The target is a TetR family transcriptional regulator from Pseudomonadaceae.

Target sequence: MSTLSDESRQIVASLAHRVGPNADIATVAQAIASILQDMDAALTPIIGQQGVAALYRRSLHLCASNHPRLVGTYDSVLASLDLTALKSVLVEQSEADALFFGEVMLTTFYELLTTLIGPSLTARLLRGVWEPSLSDTPSQEISP

Starting minibinder sequence: NSFEKLYEEIVKLSEKFDKKELRRMKRLLRAILEEMDIYGVEDEEYKSVAREMIEFLDEKENS

Modelled complex:
């Protein structure tokens, strides 16, 4: 697991940017869901919603395997694999635990894809997710 | 049908793939099918298209 530390930092920074300062749990959950929606939008035209769901499921199992402290939380998301279920699970967590959950899940998803197709193609397929100048991303929204 | 469009998109994307990228995209699609089988996801229409995409990529790699 020595690859992608710079890309993993970019993913974590993108999440932190979308969360913003002084976020409540609903904002944290929405920020995580928003990044997953952007990843879904980038990948669905290529591998289909079913392919994205399969990668999502596999990444959650890896998260559970690698982070026993949160295994129950990851298993709850796995039981109802969709973004609404994800947000329902996350709003029951502390802001810190939800943020950690999201950082691990997003980086694990990115690393899984990179393991399968390499860093160059992964970056090409997902560039709009953390490069706001290239896509319509909510990470540049100014909160009221 | 959305699955026909999915096949068309992988054909279009692969126009710029080298042989390593072709093999890796096949690896991704195979991993997706394996994951679906492990967790009992049955969606046979999708699996059929994914297999067709793998066959296309394999033929392109060997052409």
């Amino acid at each position: 697991m020595s690859t992608l530390s710079d890309e993993s930092r970019q993913i974590v920074a993108s999440l932190a940017h979308r969360v913003g300062p002084n976020a409540d749990i609903a904002t944290v959950a929405q920020a995580i869901a928003s990044i997953l929606q952007d990843m879904d939008a980038a990948l669905t035209p290529i591998i289909g919603q079913q392919g994205v769901a399969a990668l999502y499921r596999r990444s959650l199992h890896l998260c559970a395997s690698n982070h026993p402290r949160l295994v129950g939380t990851y298993d709850s998301v796995l039981a109802s694999l969709d973004l609404t279920a994800l947000k329902s699970v996350l709003v029951e967590q502390s802001e810190a635990d939800a943020l950690f959950f999201g950082e691990v899940m997003l980086t694990t998803f990115y690393e899984l894809l990179t393991t399968l197709i390499g860093p160059s193609l992964t970056a090409r397929l997902l560039r709009g997710v953390w490069e706001p100048s290239l896509s319509d991303t909510p990470s540049q929204e100014i909160s009221p | 049908n959305s699955f026909e469009k999915l096949y068309e998109e992988i054909v279009k994307l692969s126009e710029k793939f080298d042989k390593k990228e072709l093999r890796r995209m096949k690896r991704l699609l195979r991993a997706i099918l394996e994951e679906m089988d492990i967790y009992g996801v049955e969606d046979e229409e999708y699996k059929s298209v994914a297999r067709e995409m793998i066959e296309f990529l394999d033929e392109k790699e060997n052409s």

All structures and binding effects described here are computed rather than measured.

The first variant of the binder is Leu6→Ser/Tyr39→Ile. Leu6, in helix 1, rests against target Ile46, Ile47 and Gly48, while Tyr39, in helix 2, contacts target Arg57 and hydrogen-bonds to target His61. The pair is predicted to impair binding, so the starting design remains the parent sequence, the best so far. Ser6 keeps target Ile46 and hydrogen-bonds to the target backbone at Thr44 and Pro45, and Ile39 retains only Arg57. The polar bonds may be a poor exchange for leucine's nonpolar surface.

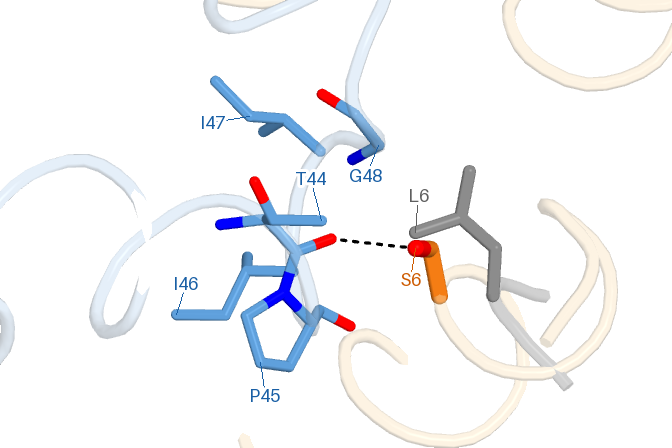
Leu6→Ser is shown with the old side chain in gray, the new one in orange, and target Thr44 through Gly48 in blue. These views use one predicted model apiece and draw its polar contacts as dashes; only those that persist from model to model count as bonds in the text.

Tyr39→Gln/Tyr46→Thr replaces the same tyrosine along with one in helix 3, which lies against target Ile47 and Gln50 and hydrogen-bonds to the Ile47 backbone. This variant is predicted to destabilize the complex severely. No reliable binding geometry emerges, possibly because threonine is too short to stand in for Tyr46.

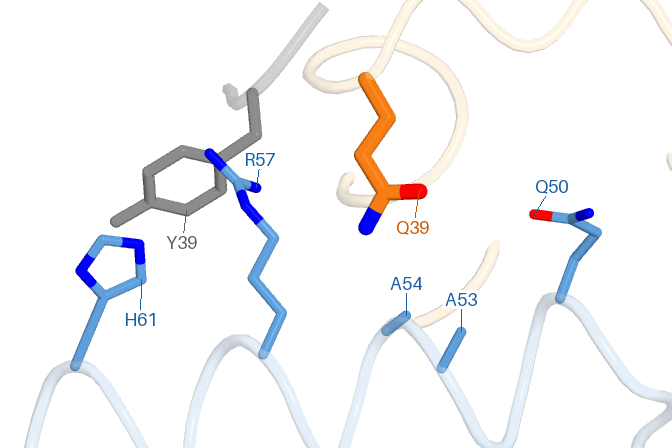
Tyr39→Gln is shown with target Gln50, Ala53, Ala54, Arg57 and His61.

In Phe3→Thr/Leu28→Tyr, the original helix 1 phenylalanine touches target Gln50, and the helix 2 leucine sits among target Leu55, Leu113, Leu116 and Ile117. The combination is predicted to be strongly deleterious. The binder cannot be placed with confidence, and a bulky, hydroxyl-bearing ring may fit this aliphatic pocket poorly.

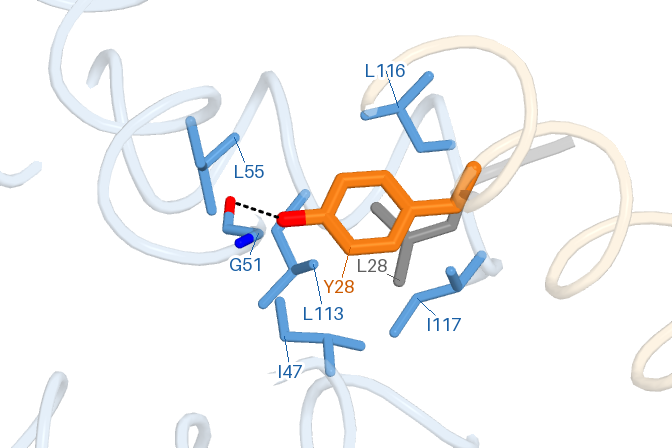
Leu28→Tyr is shown with target Ile47, Gly51, Leu55, Leu113, Leu116 and Ile117.

Ile10→Val/Glu55→Ser changes a helix 1 residue that grazes target Ile46 and a helix 3 residue with no persistent target contact. Binding is predicted to be impaired. Val10 now packs against target Ile46 and Ser55 stays off the interface, so the contacts do not explain the loss.

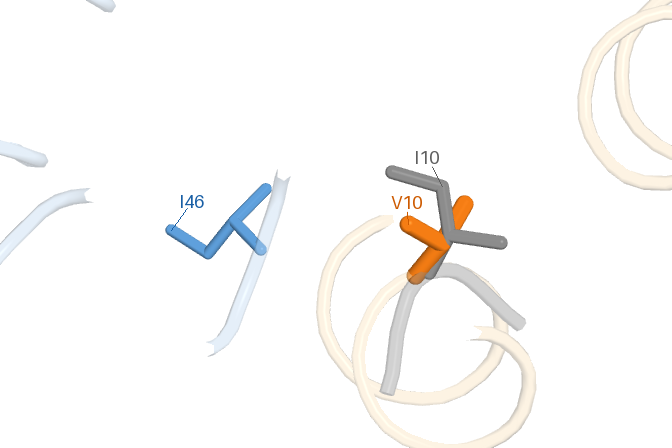
Ile10→Val is shown beside target Ile46.

Leu6→Thr/Tyr39→Ala alters the leucine lying on target Ile46 through Gly48 and the tyrosine facing target Arg57 and His61. A large destabilization is predicted. Thr6 contacts target Pro45, Ile46 and Ile47, Ala39 keeps only Arg57, and binder Tyr46 no longer packs against target Ile47. A smaller, polar residue at position 6 may unsettle this patch, although its effect is not isolated.

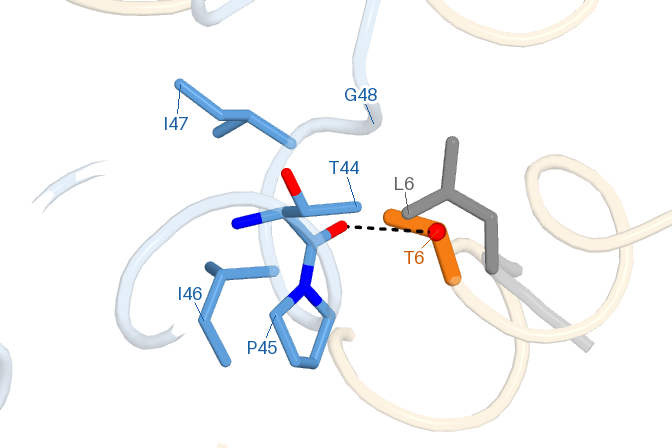
Leu6→Thr is shown with target Thr44 through Gly48.

Both substitutions in Ser2→Glu/Glu9→Gly fall in helix 1, where Ser2 has no lasting target contact and Glu9 only brushes target Pro45. They are predicted to improve binding, and this variant becomes the parent sequence. Glu2 lightly touches target Gln50, Gly9 stays marginally in contact with Pro45, and binder Phe3 loses its packing against Gln50. These contacts offer no clear reason for the gain.

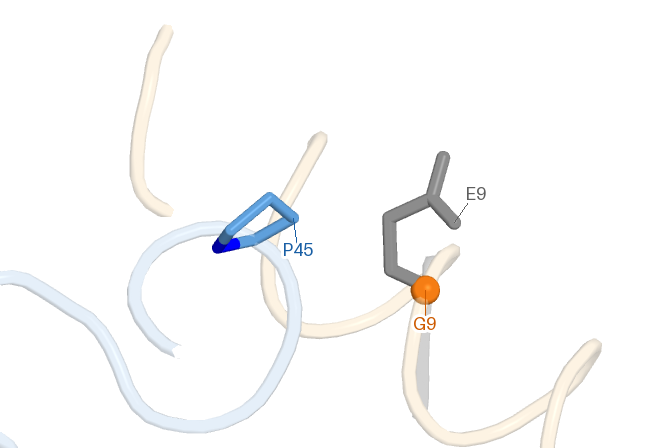
Glu9→Gly is shown beside target Pro45.

Glu21→Asp/Arg27→Phe lies in helix 2. Glu21 forms a salt bridge with target Arg124, while Arg27 leans on target Leu116 and hydrogen-bonds to the target backbone at Thr115 and Leu116. The change is predicted to be roughly neutral and is not carried forward. Asp21 preserves the salt bridge, and Phe27 keeps the Leu116 packing without the hydrogen bonds, suggesting that the charge pair and nonpolar contact may suffice here.

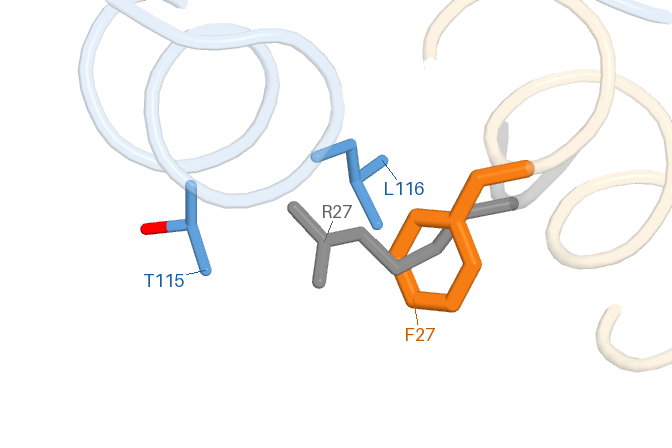
Arg27→Phe is shown with target Thr115 and Leu116.

Gly9→Phe/Ile32→Val replaces the glycine near target Pro45 and a helix 2 isoleucine nestled against target Ile47, Gly51, Ala54 and Leu55. This is predicted to impair binding greatly. Phe9 gains packing against target Pro45 and Ile46, but Val32 no longer reaches Ile47. The shorter side chain may leave a gap, though the added ring could also be responsible.

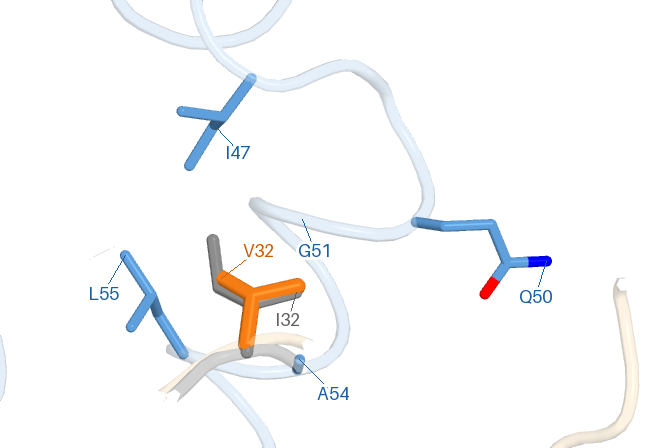
Ile32→Val is shown with target Ile47, Gln50, Gly51, Ala54 and Leu55.

Leu28→Ile/Ile32→Trp changes residues on successive turns of helix 2 whose contacts both include target Ile47 and Leu55. The complex is predicted to be far less stable. Its arrangement is uncertain, but tryptophan probably crowds the close approach to target Gly51 and Ala54, and β-branching at position 28 may add strain.

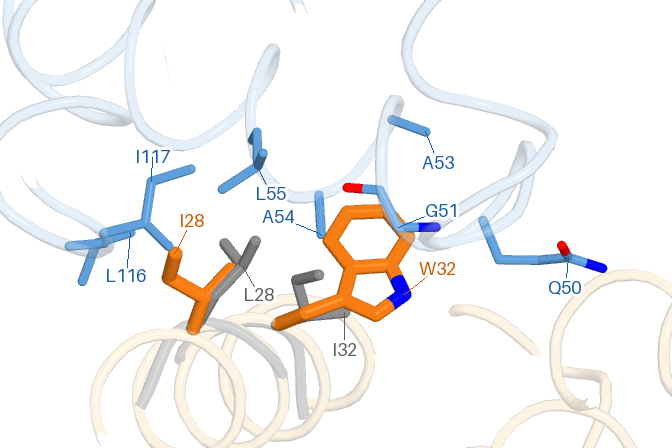
Leu28→Ile/Ile32→Trp is overlaid on the parent's pose, with target residues including Gly51, Ala54, Leu55, Leu116 and Ile117.

In Gly9→Asn/Glu35→Lys, the glycine skims target Pro45, and the helix 2 glutamate contacts target Ala54, Arg57 and Arg58, hydrogen-bonding to the Arg58 backbone. The predicted effect is strongly deleterious. No dependable model of the complex results, plausibly because lysine brings positive charge next to the target's arginines.

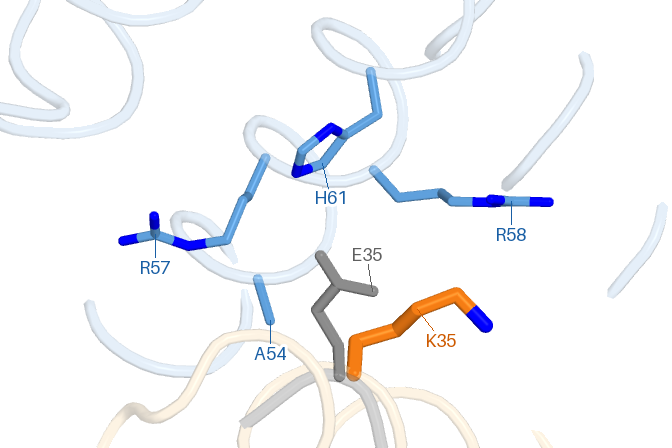
Glu35→Lys is shown with target Ala54, Arg57, Arg58 and His61.

Arg24→Leu/Arg27→Tyr replaces helix 2 arginines, the first lying on target Ile117 and the second engaging target Thr115 and Leu116. The variant is predicted to destabilize the complex substantially. Leu24 still meets Ile117, but Tyr27 has no stable target contact, and binder Leu13 loses target Leu125. Because phenylalanine was tolerated at position 27, the cost may come from losing Leu116 or the Arg24 charge more than from an aromatic ring itself.

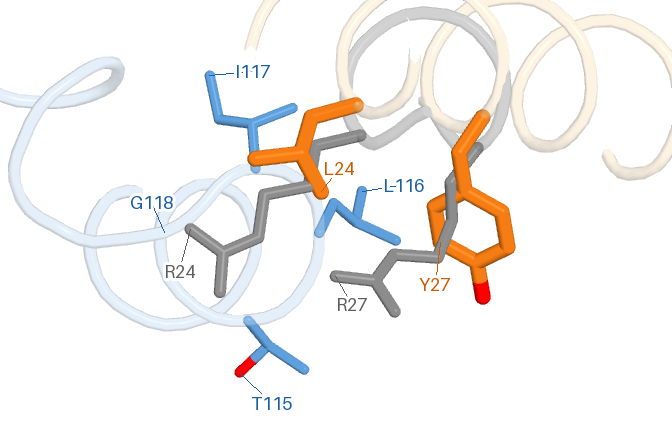
Arg24→Leu/Arg27→Tyr is shown with target Thr115 through Gly118.

Leu28→Asn/Asp43→Asn alters the leucine in the target's aliphatic pocket and a loop aspartate that hydrogen-bonds to target Gln50. Severely impaired binding is predicted. New contacts cannot be assigned reliably, but burying a polar amide among leucines and isoleucines is likely to be costly.

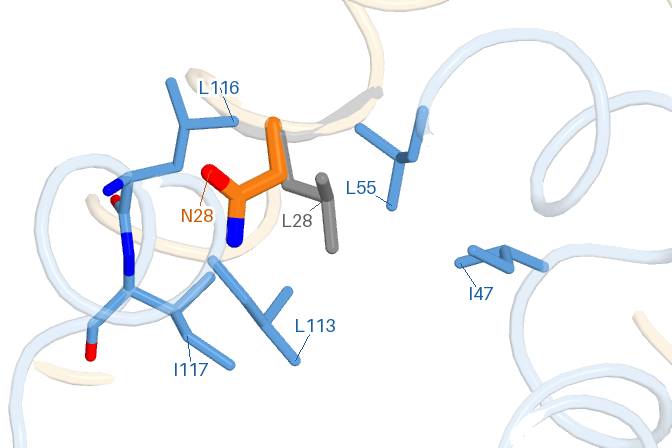
Leu28→Asn is overlaid on the parent's pose, with target Ile47, Leu55, Leu113, Leu116 and Ile117.

Glu2→Gln/Glu21→Trp exchanges the glutamate that grazes target Gln50 and the one paired with target Arg124. Together they are predicted to be highly deleterious. The binder has no well-defined placement. Since aspartate was tolerated at position 21, loss of the negative charge or the bulk of tryptophan may be the cause.

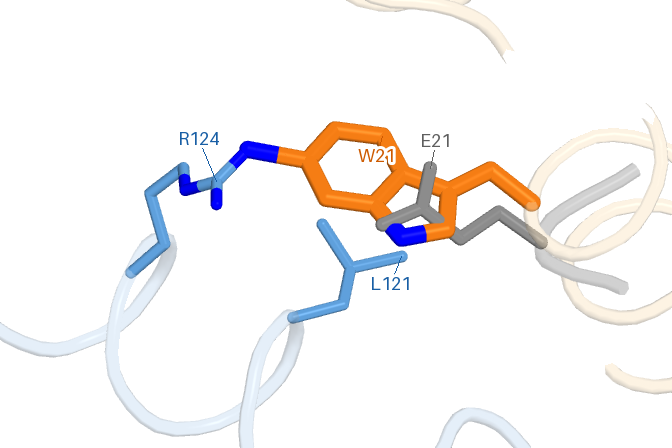
Glu21→Trp is shown with target Leu121 and Arg124.

Lys16→Ser/Tyr39→Ser replaces a helix 1 lysine lacking steady target contact and the tyrosine against target Arg57 and His61. The pair is predicted to stabilize the complex and is carried into the parent sequence. Ser16 hydrogen-bonds to target Arg124, while Ser39 keeps Arg57 and gives up His61. The new bond, or removal of a positive charge near Arg124, may account for the gain, although neither substitution is tested alone. The His61 contact appears dispensable.

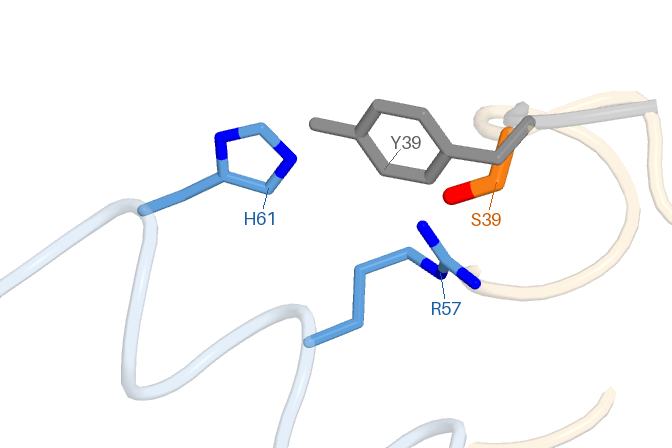
Tyr39→Ser is shown with target Arg57 and His61.

Leu6→Val/Ile10→Val shortens the leucine covering target Ile46 through Gly48 and the isoleucine at the edge of Ile46. It is predicted to impair binding. Val6 keeps the same partners and Val10 packs against Ile46, but binder Glu35 loses the salt bridge it makes to target Arg58 in the parent sequence. That loss may contribute, as the local contacts show no obvious defect.

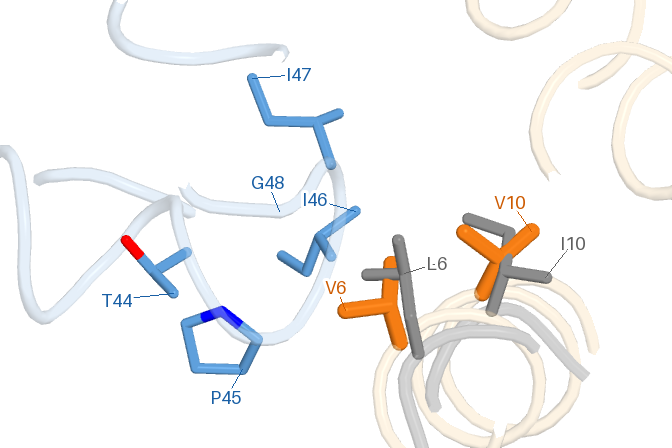
Leu6→Val/Ile10→Val is shown with target Thr44 through Gly48.

Ile10→Val/Asp43→Ala changes residues that now only brush target Ile46 and Gln50, respectively. The variant is predicted to be deleterious. Val10 again settles against Ile46, and Ala43 remains peripheral, leaving the result unexplained by contacts. Every variant containing Val10 fares worse, so isoleucine may help support the binder's own fold.

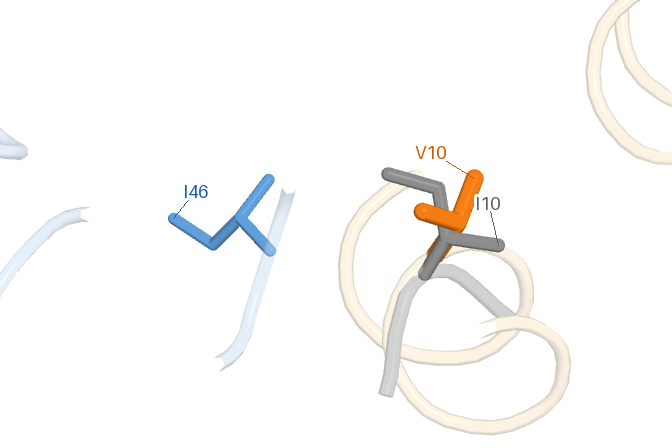
Ile10→Val is shown with target Ile46.

In Leu6→Lys/Arg27→Met, the original leucine lies across target Ile46 through Gly48, and the arginine packs against target Leu116 and bonds to its backbone. Destabilization is predicted, and the parent sequence is retained. Lys6 makes no sustained target contact, and Met27 scarcely reaches Leu116. Reduced nonpolar packing at both sites is a likely reason.

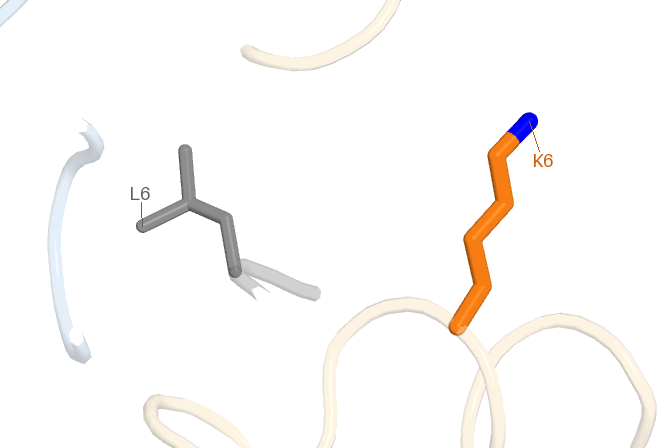
Leu6→Lys is shown with the parent binder overlaid on the variant's pose.

The best design overall carries Ser2→Glu/Glu9→Gly/Lys16→Ser/Tyr39→Ser. It is predicted to bind far better than the starting design, and its interface is modelled with confidence.

Final sequence: NEFEKLYEGIVKLSESFDKKELRRMKRLLRAILEEMDISGVEDEEYKSVAREMIEFLDEKENS

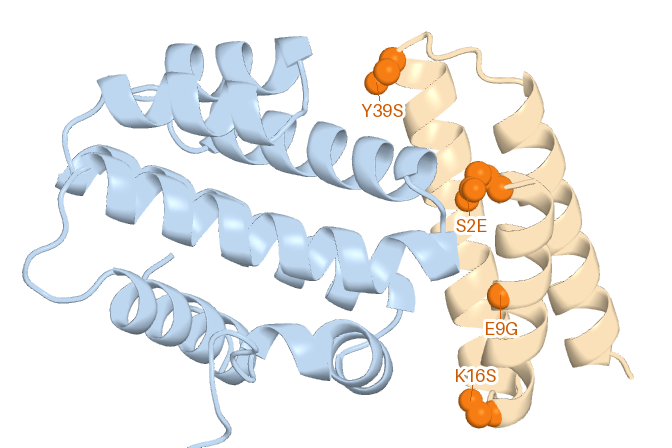
The final complex is shown with the target in pale blue, the binder in pale orange, and side chains that differ from the start as orange spheres.

For this target, the predictions favor a closely fitted aliphatic core with polar partners for the surrounding arginines. Binder Leu28 fills the pocket formed by target Leu55, Leu113, Leu116 and Ile117, and binder Ile32 covers target Ile47, Gly51 and Leu55. Binder Leu6, Leu13 and Met25 gather around target Ile46, while binder Tyr46 supplies a ring and a hydrogen bond at target Ile47. At the rim, the favored design offers target Arg124 an acidic residue at position 21 and a serine at 16, and pairs target Arg58 with binder Glu35. Binder position 27 appears to need a side chain that stays against target Leu116, whereas position 39 can be as small as serine.

Because all substitutions come in pairs, individual preferences remain inferences. The predictions argue against shorter or polar residues at binder position 6, valine at 10, reshaping Leu28 or Ile32, shrinking Tyr46, and replacing the acids at 21 and 35 with bulky or positively charged side chains.